User: The target is putative protein P2 from Acyrthosiphon pisum secondary endosymbiont phage 1.

Target sequence: MRIGIFKHLKEMNNWRKTVYKKSPIEIVQALLAQGLTQSEIEANTGIKQPSISRILTGKNKDPRISTMVALEKLYLELATNSFSTSRLNKSKAK

Starting antibody Fv, numbered sequentially along each chain: VH: QVQLQESGPGLVKPSQTLSLTCSFSGFSLSTSGVGVGWIRQPSGKGLEWLAHIFWDDRTKYNPSLKSRLTISKDTSKNQVSLKITSVTAADTAVYFCARTSGTTPGYDSWGQGTLVTVSS VL: DIQMTQSTSSLSASVGDRVTITCRASQSINNLLNWYQQKPGKAVKLLIYWASKLESGVPSRFSGSGSGTDYTLTISSLQQEDFATYFCQQTNDYPYTFGQGTKLEIK

Computed backbone of the complex, before any changes:
Amino acid sequence: MRIGIFKHLKEMNNWRKTVYKKSPIEIVQALLAQGLTQSEIEANTGIKQPSISRILTGKNKDPRISTMVALEKLYLELATNSFSTSRLNKSKAK
Amino acid sequence: QVQLQESGPGLVKPSQTLSLTCSFSGFSLSTSGVGVGWIRQPSGKGLEWLAHIFWDDRTKYNPSLKSRLTISKDTSKNQVSLKITSVTAADTAVYFCARTSGTTPGYDSWGQGTLVTVSS
Amino acid sequence: DIQMTQSTSSLSASVGDRVTITCRASQSINNLLNWYQQKPGKAVKLLIYWASKLESGVPSRFSGSGSGTDYTLTISSLQQEDFATYFCQQTNDYPYTFGQGTKLEIK
């Protein structure tokens, strides 16, 4: 899924509430269940690992909407096979 | 019903390559997020995580063995394979394969294990 | 690598007892902690994931708790079938390391 589907941040927030039904901790947990590390989440979203950790531990229950959009976008890319898996595998180059 | 079964040679001589196959049913490695891993248990010892392969061909290896390990899959045959090169007596263990669902973490289905003995 | 320590290698209890098994990580693991049950001759069984979530089909007498580096598995009323070895495992970072196991003996 491309961010271009959402014309405005308000539409993205409404989509997040109705389509995913996931709290901040739940979306990060879902990414990790797909086998990503926090380092790989950072590489694909720009969100720093300490920020991801604060979401996972419940210390940040209300991250910025841009953070949530980036996490949700990455999750949908993995779930719909639109993410380039060759980048992640090739980090272990010969 | 998710089921996994390991098969291997039973006995392997030192310096040879150990080849293991995990045959499974009740799920597909084409399903988003699904993965299969290998875990071993030497006699009287704990569990050691070895390697994991995902539906999208990502692979992860235990760095302490990574140069000796190769994990691969054949999605059409519902099989995952592990090769361990240059085996020694330290590789004697029961070898398990196990699945991750991709919706929750953890190895939620395991095979019964297969014993591999490395002996001259 | 993240080391997982189960300081008790073996413990004994009676049917009906409340039993707690502990697991400590060498660094914070963000609640990314699983518990497994291993019985001889049977497949390993996942009990708890994300430190506190009960896997489907697992009896409600099992529960998990903890945060940071310190985690526990609790059996609220021990049953005869709970004789087994219990392992914790972290999934915060690769490799996915296990604790050494705690063997639970029922008297």

All structures and binding outcomes here are computed, not measured.

How do heavy-chain S32->F, K60->R and T104->S look for binding?

Expert: Promising: predicted binding improves. Heavy-chain S32 only grazes target Q34, L78 and A79, whereas the phenyl ring rests against them, suiting a largely nonpolar patch. Heavy-chain R60 keeps the salt bridge to target E40 and adds a hydrogen bond to the target's G35 backbone, despite the like-charged target K92 nearby. Either residue at heavy-chain 104 just brushes target A33. The changes share the credit, and all carry forward.

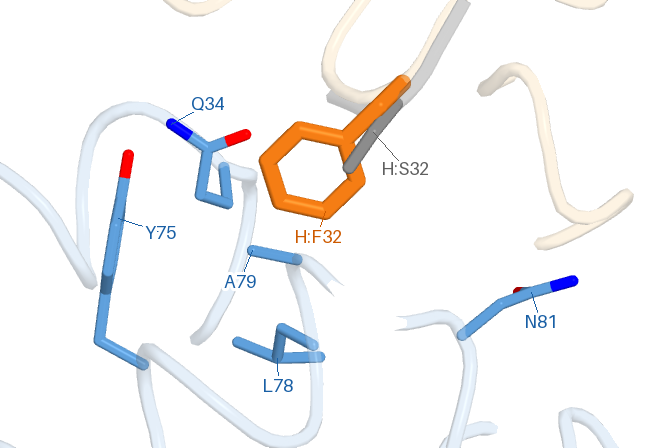
Heavy-chain S32->F, with the old side chain gray, the new one orange, and target residues including Q34, L78 and A79 blue. Only one of the repeated predictions is pictured each time, with dashes for its possible hydrogen bonds; the description keeps to bonds found in a majority of the models.

User: Any binding penalty from light-chain N30->D?

Expert: None; the prediction is a bonus. Aspartate keeps the hydrogen bond to target S53, stays against L56 and T57, and adds a hydrogen bond to target Q38. A carboxylate probably suits these neighboring donors better than an amide. This candidate becomes the best design so far.

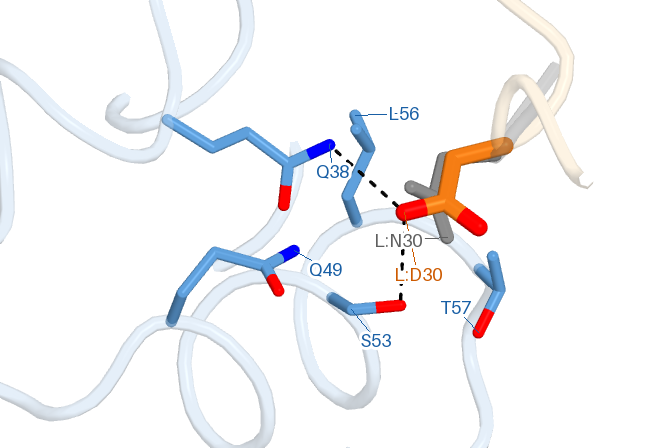
Light-chain N30->D with target Q38, S53, L56 and T57.

User: Is light-chain D93->W a gain-of-affinity substitution?

Expert: No, it reduces predicted affinity. Aspartate skims target T37, while tryptophan finds no stable partner. Neighboring light-chain Y94 loses its hydrogen bond to the target's G35 backbone, suggesting that the bulk disturbs the loop. Aspartate stays.

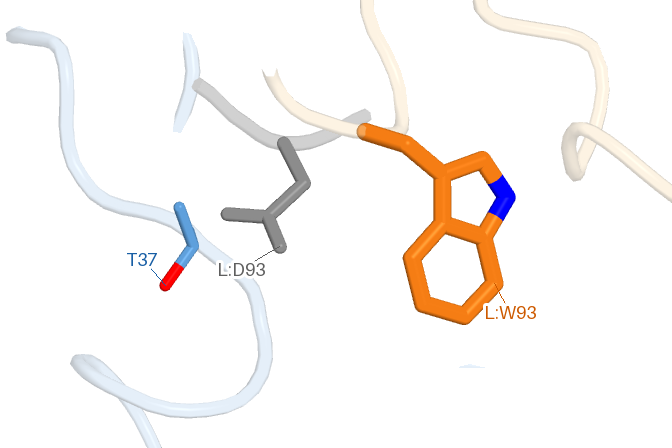
Light-chain D93->W with target T37.

User: What would you expect heavy-chain F32->D, R60->N and S104->V to do to binding, if anything?

Expert: Probably weaken it greatly. Aspartate trades the ring's packing on target W15, Q34, Y75, L78 and A79 for a hydrogen bond to S82. Asparagine gives up the salt bridge to target E40, and valine remains marginal at target A33. The heavy-chain G102 backbone also loses its hydrogen bond to target Q34. Any of these losses could contribute, and the candidate is dropped.

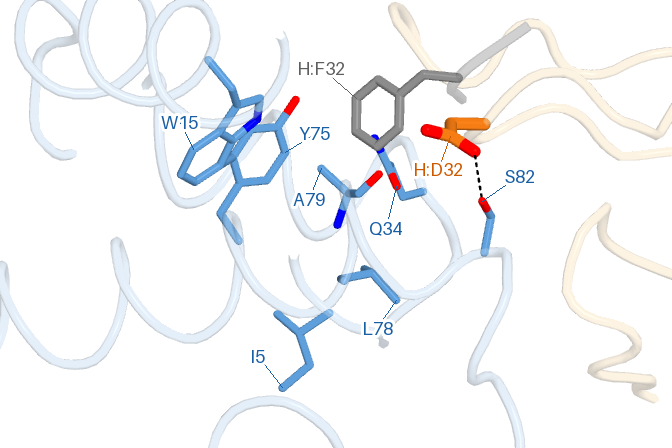
Heavy-chain F32->D with target W15, Y75, L78 and S82.

User: How do heavy-chain F32->V, R58->H and S104->L look for binding?

Expert: Poor; modelled binding deteriorates. Of the ring's target partners, valine keeps only A79. Histidine still meets target L88 but lacks arginine's hydrogen bond to the Q34 backbone, perhaps for want of reach. Leucine hardly engages target A33, and heavy-chain G102 loses its bond. None is kept.

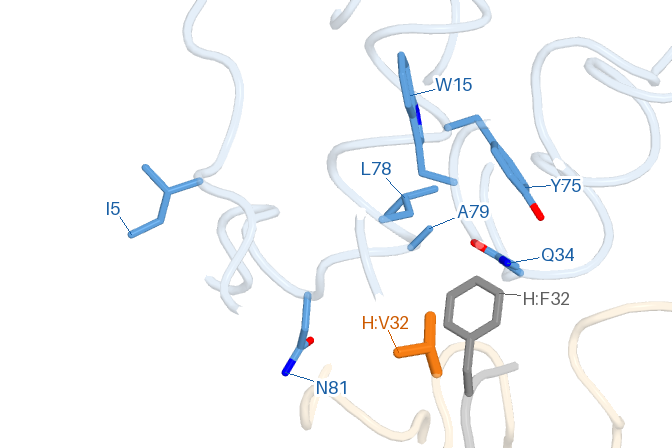
Heavy-chain F32->V with target Q34, Y75, L78 and A79.

User: Any binding penalty from heavy-chain F32->L, R58->K and S104->T?

Expert: Yes, a predicted penalty, so these are set aside. Lysine preserves the bond to the target's Q34 backbone, and threonine stays peripheral. Leucine, however, packs only against target A79, and heavy-chain G102 again loses its bond. Hydrophobicity alone may not replace a broad ring.

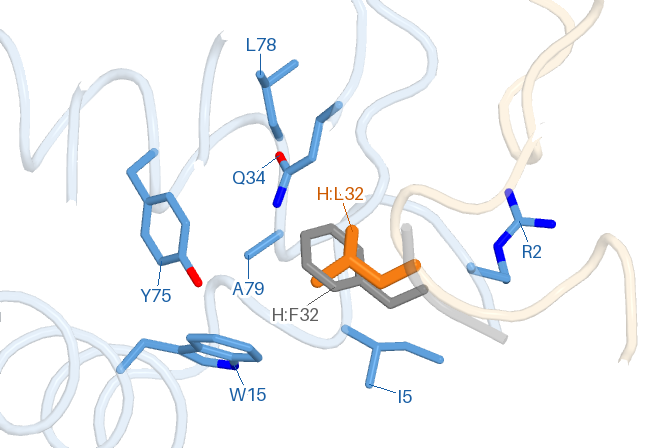
Heavy-chain F32->L with target W15, Q34, Y75 and A79.

User: Is heavy-chain F32->Y a gain-of-affinity substitution?

Expert: No, computed affinity falls. Tyrosine retains target Q34 and A79 but loses W15, Y75 and L78. Its hydroxyl is the only chemical difference and probably fits poorly among these nonpolar groups. Phenylalanine stays.

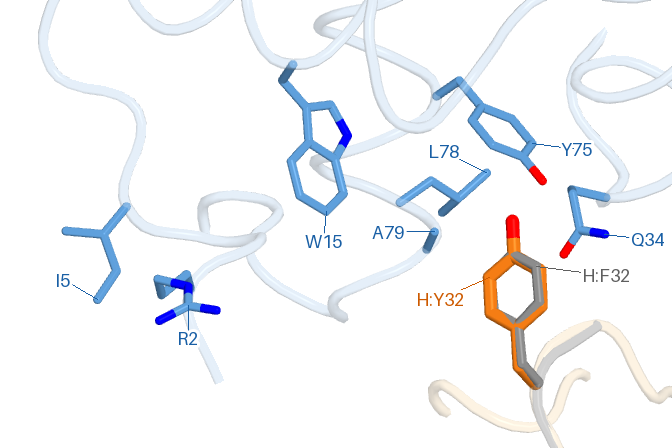
Heavy-chain F32->Y with target W15, Y75, L78 and A79.

User: What would you expect from heavy-chain R60->D?

Expert: Much weaker binding is expected, so arginine stays. Replacing the salt-bridge partner of target E40 with another acid plausibly turns attraction into repulsion. The modelled pose is too uncertain to identify new contacts.

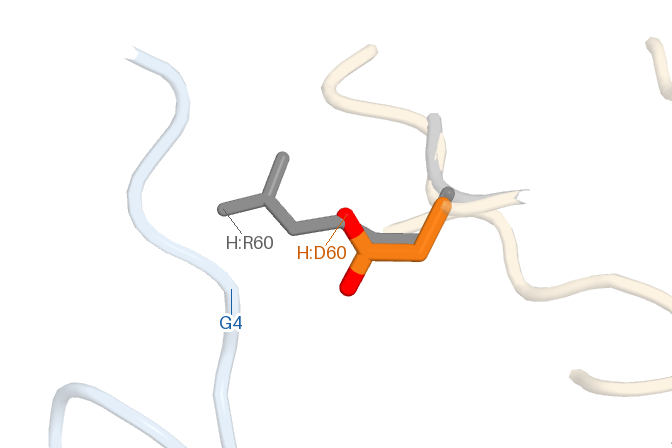
Heavy-chain R60->D with target G4, the old binder superimposed on the new pose.

User: How does heavy-chain R60->K look with light-chain S52->D and N92->S?

Expert: Unremarkable, with predicted binding about unchanged. Lysine maintains the salt bridge to target E40, and light-chain 52 has no lasting contact either way. Light-chain S92 lacks asparagine's hydrogen bond to target Q38, possibly offset by new bonding between heavy-chain T59 and target K92. The best design so far stands.

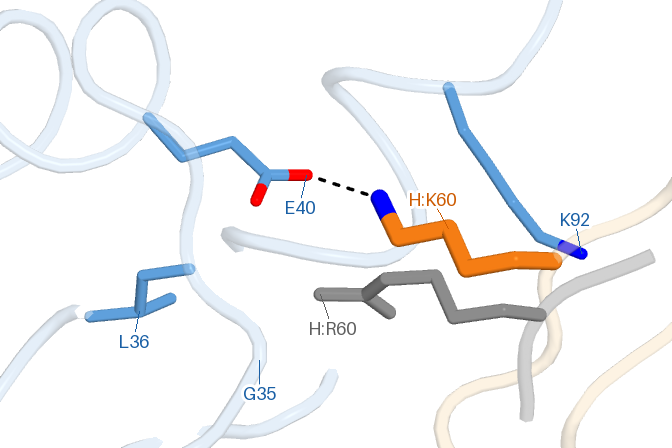
Heavy-chain R60->K with target G35, E40 and K92.

User: Any binding penalty from heavy-chain P105->F?

Expert: None is predicted, and no bonus either. Proline brushes target A33, while phenylalanine settles against target G35. Light-chain Y94 meanwhile loses its hold on target G35 and T37, so the effects may cancel. Proline stays.

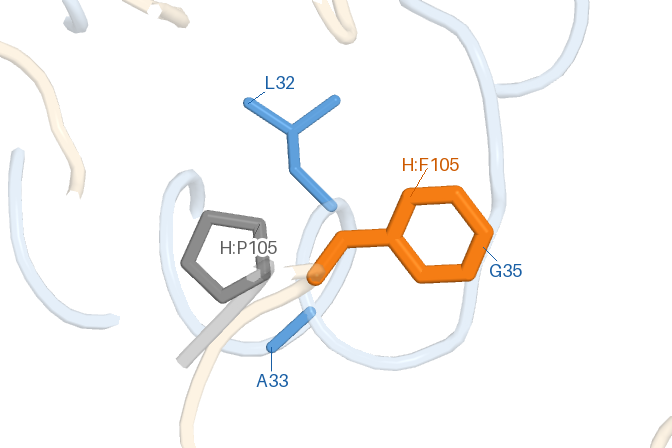
Heavy-chain P105->F with target L32, A33 and G35.

User: Do heavy-chain F32->Y and R60->Y with light-chain D30->Q gain affinity?

Expert: No, predicted affinity drops sharply. Heavy-chain Y32 loses target W15 and Y75. Heavy-chain Y60 hydrogen-bonds to target E40 but offers no opposite charge. Light-chain Q30 keeps target Q38 and T57 while losing S53 and L56. The blame cannot be divided, and none carries forward.

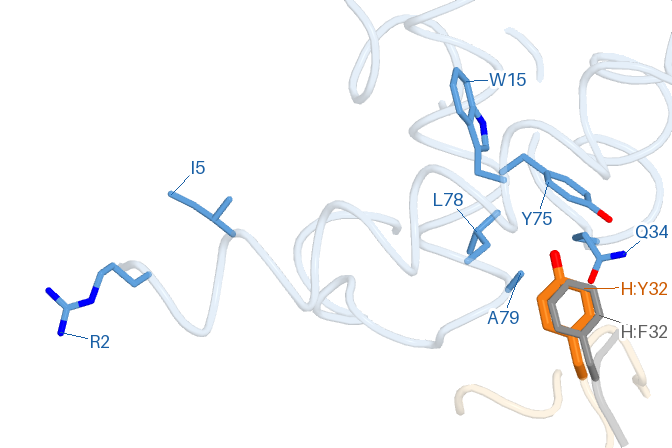
Heavy-chain F32->Y with target W15, Q34, Y75 and L78.

User: What would you expect heavy-chain F32->S, V34->A and S104->N to do to binding?

Expert: Probably nothing much. Serine replaces the ring's packing with a hydrogen bond to target Q34, which may compensate. Heavy-chain 34 still has no stable target partner, and 104 still only skims target A33. The changes are not adopted.

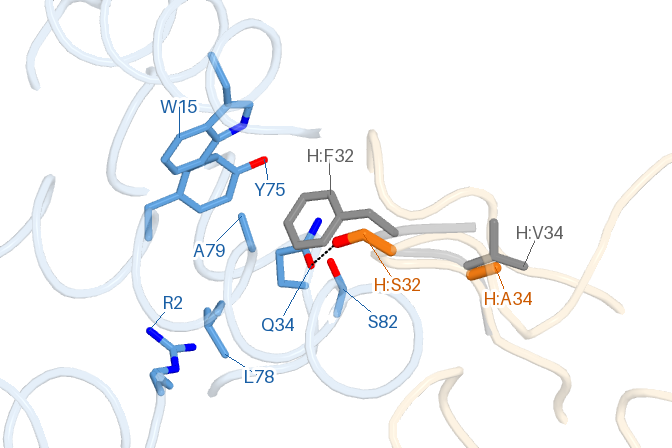
Heavy-chain F32->S and V34->A with target Q34, Y75, L78 and A79.

User: How do heavy-chain F32->S, R60->K and S104->T look?

Expert: Unremarkable; computed binding is about level. Serine exchanges the ring's packing for hydrogen bonds to target N81 and the L78 backbone. Lysine still pairs with target E40, and threonine remains marginal. New contacts from heavy-chain W55 and D56 may help cover for the ring. The best design so far stands.

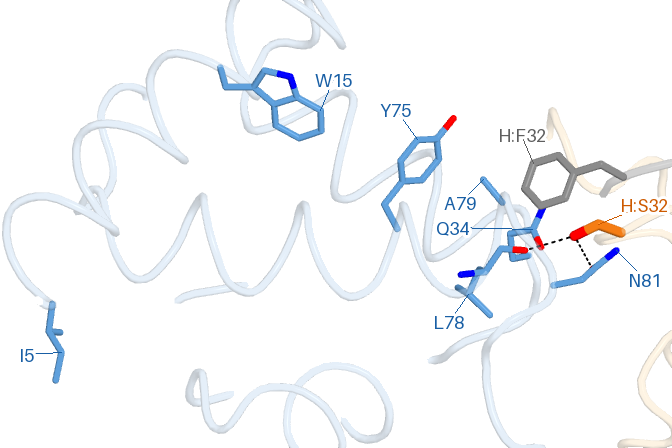
Heavy-chain F32->S with target L78, A79 and N81.

User: Any binding penalty from heavy-chain F32->V, D56->Q and R60->T?

Expert: Yes, a large predicted penalty. Valine holds only target A79, and threonine cannot form the salt bridge to target E40. Heavy-chain R58 takes over that bridge but leaves the target's Q34 backbone. Where aspartate had little contact, glutamine bonds to target N81 and the L78 backbone, apparently without making up the losses. The candidate is dropped.

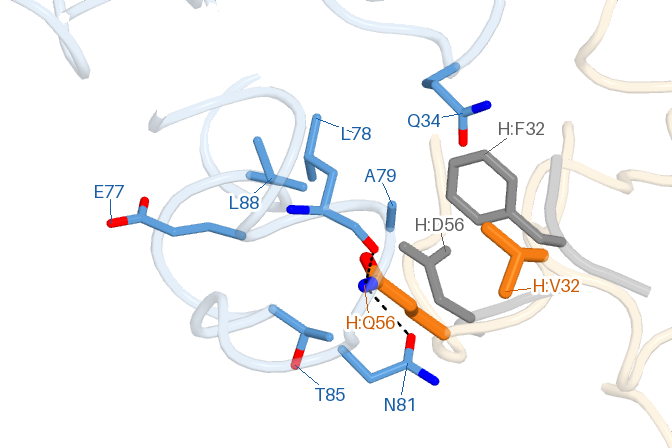
Heavy-chain F32->V and D56->Q with target Q34, L78, A79 and N81.

User: Does heavy-chain G106->A with light-chain L32->V and Y96->R gain affinity?

Expert: Yes, predicted affinity improves, though the contacts do not readily explain why. Heavy-chain 106 has no steady contact before or after, and light-chain 96 only grazes target G35 either way. Valine draws back from target L32 and L56, while light-chain W50 gains packing on target L32, perhaps using the freed space. Together the changes give the new best design so far.

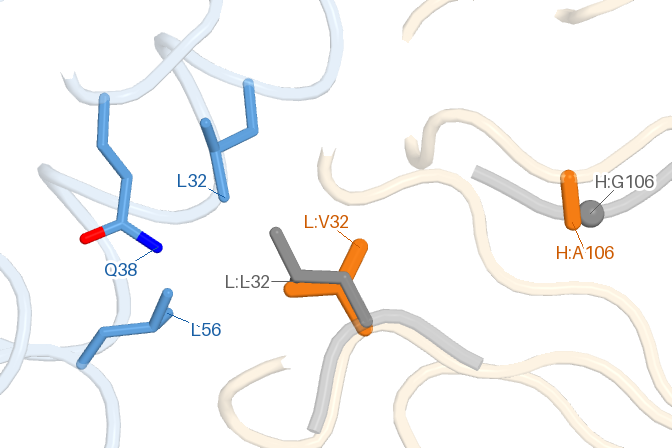
Light-chain L32->V and heavy-chain G106->A with target L32, Q38 and L56.

User: What would you expect from heavy-chain F32->S and S104->N with light-chain D30->N?

Expert: Weaker binding is expected. Serine swaps the ring's packing for a hydrogen bond to the target's A79 backbone, and light-chain N30 loses the bond to target Q38. Heavy-chain 104 stays peripheral, but nearby G102 loses its bond to target Q34. None is kept.

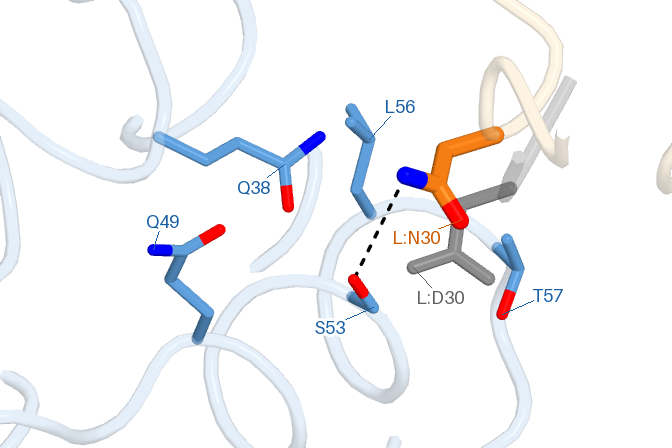
Light-chain D30->N with target Q38, S53, L56 and T57.

User: How do heavy-chain F32->S and S104->N look with light-chain V32->L?

Expert: Poor; predicted binding deteriorates. Serine hydrogen-bonds to target Q34 in place of the ring's packing, but heavy-chain F54 and G102 both let go of that residue. Asparagine just brushes target A33. Leucine regains target L32 and L56 while light-chain W50 loses target L32, hinting that they compete. The candidate is set aside.

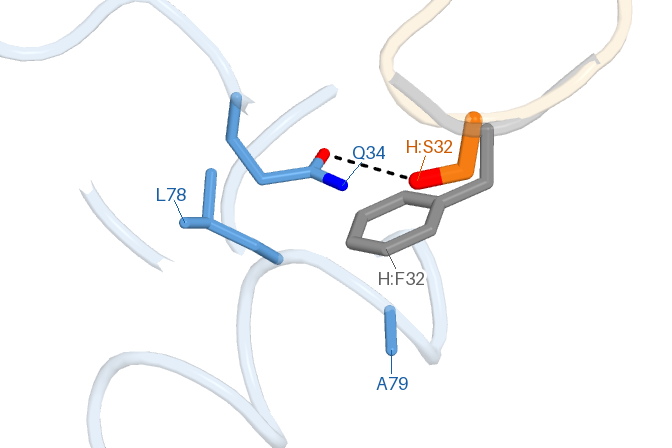
Heavy-chain F32->S with target Q34, L78 and A79, the old binder superimposed on the new pose.

User: Which design is best overall, and what does this target want?

Expert: The best carries heavy-chain S32->F, K60->R, T104->S and G106->A with light-chain N30->D, L32->V and Y96->R. It is predicted to bind far better than the start, with a confidently modelled interface.

Final sequence: VH: QVQLQESGPGLVKPSQTLSLTCSFSGFSLSTFGVGVGWIRQPSGKGLEWLAHIFWDDRTRYNPSLKSRLTISKDTSKNQVSLKITSVTAADTAVYFCARTSGTSPAYDSWGQGTLVTVSS VL: DIQMTQSTSSLSASVGDRVTITCRASQSIDNVLNWYQQKPGKAVKLLIYWASKLESGVPSRFSGSGSGTDYTLTISSLQQEDFATYFCQQTNDYPRTFGQGTKLEIK

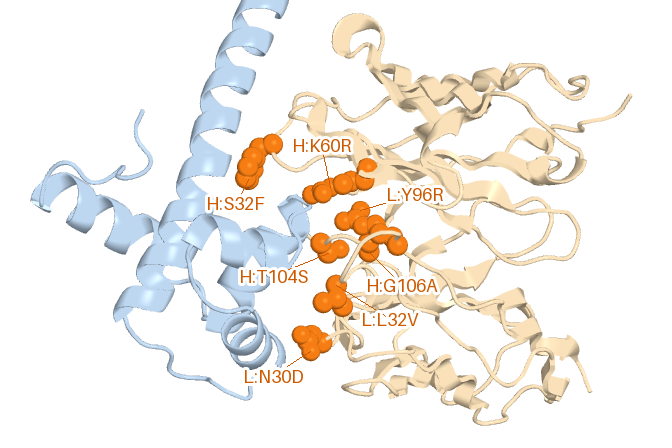
The whole final complex, target pale blue and binder pale orange, with side chains that differ from the start as orange spheres.

The predictions favor a positive charge at heavy-chain 60, facing target E40. Arginine or lysine serves, while every candidate lacking both fares far worse. They also favor aspartate at light-chain 30, accepting hydrogen bonds from target Q38 and S53, and phenylalanine at heavy-chain 32, against target Q34, Y75, L78 and A79. Serine in place of that ring breaks even in some combinations, tyrosine is worse, and valine, leucine and aspartate appear only in poorer candidates.

Target Q34 and G35 anchor the modelled interface, with packing from heavy-chain F54 and hydrogen bonds from heavy-chain R58, R60, the G33 and G102 backbones, and light-chain Y94. Around them, light-chain N92 bonds to target Q38, light-chain W50 covers target Q29 and L32, and heavy-chain W55 meets target N81. The predictions favor preserving this network and avoiding an acid at heavy-chain 60, tryptophan at light-chain 93, and combinations that break the bond between heavy-chain G102 and target Q34.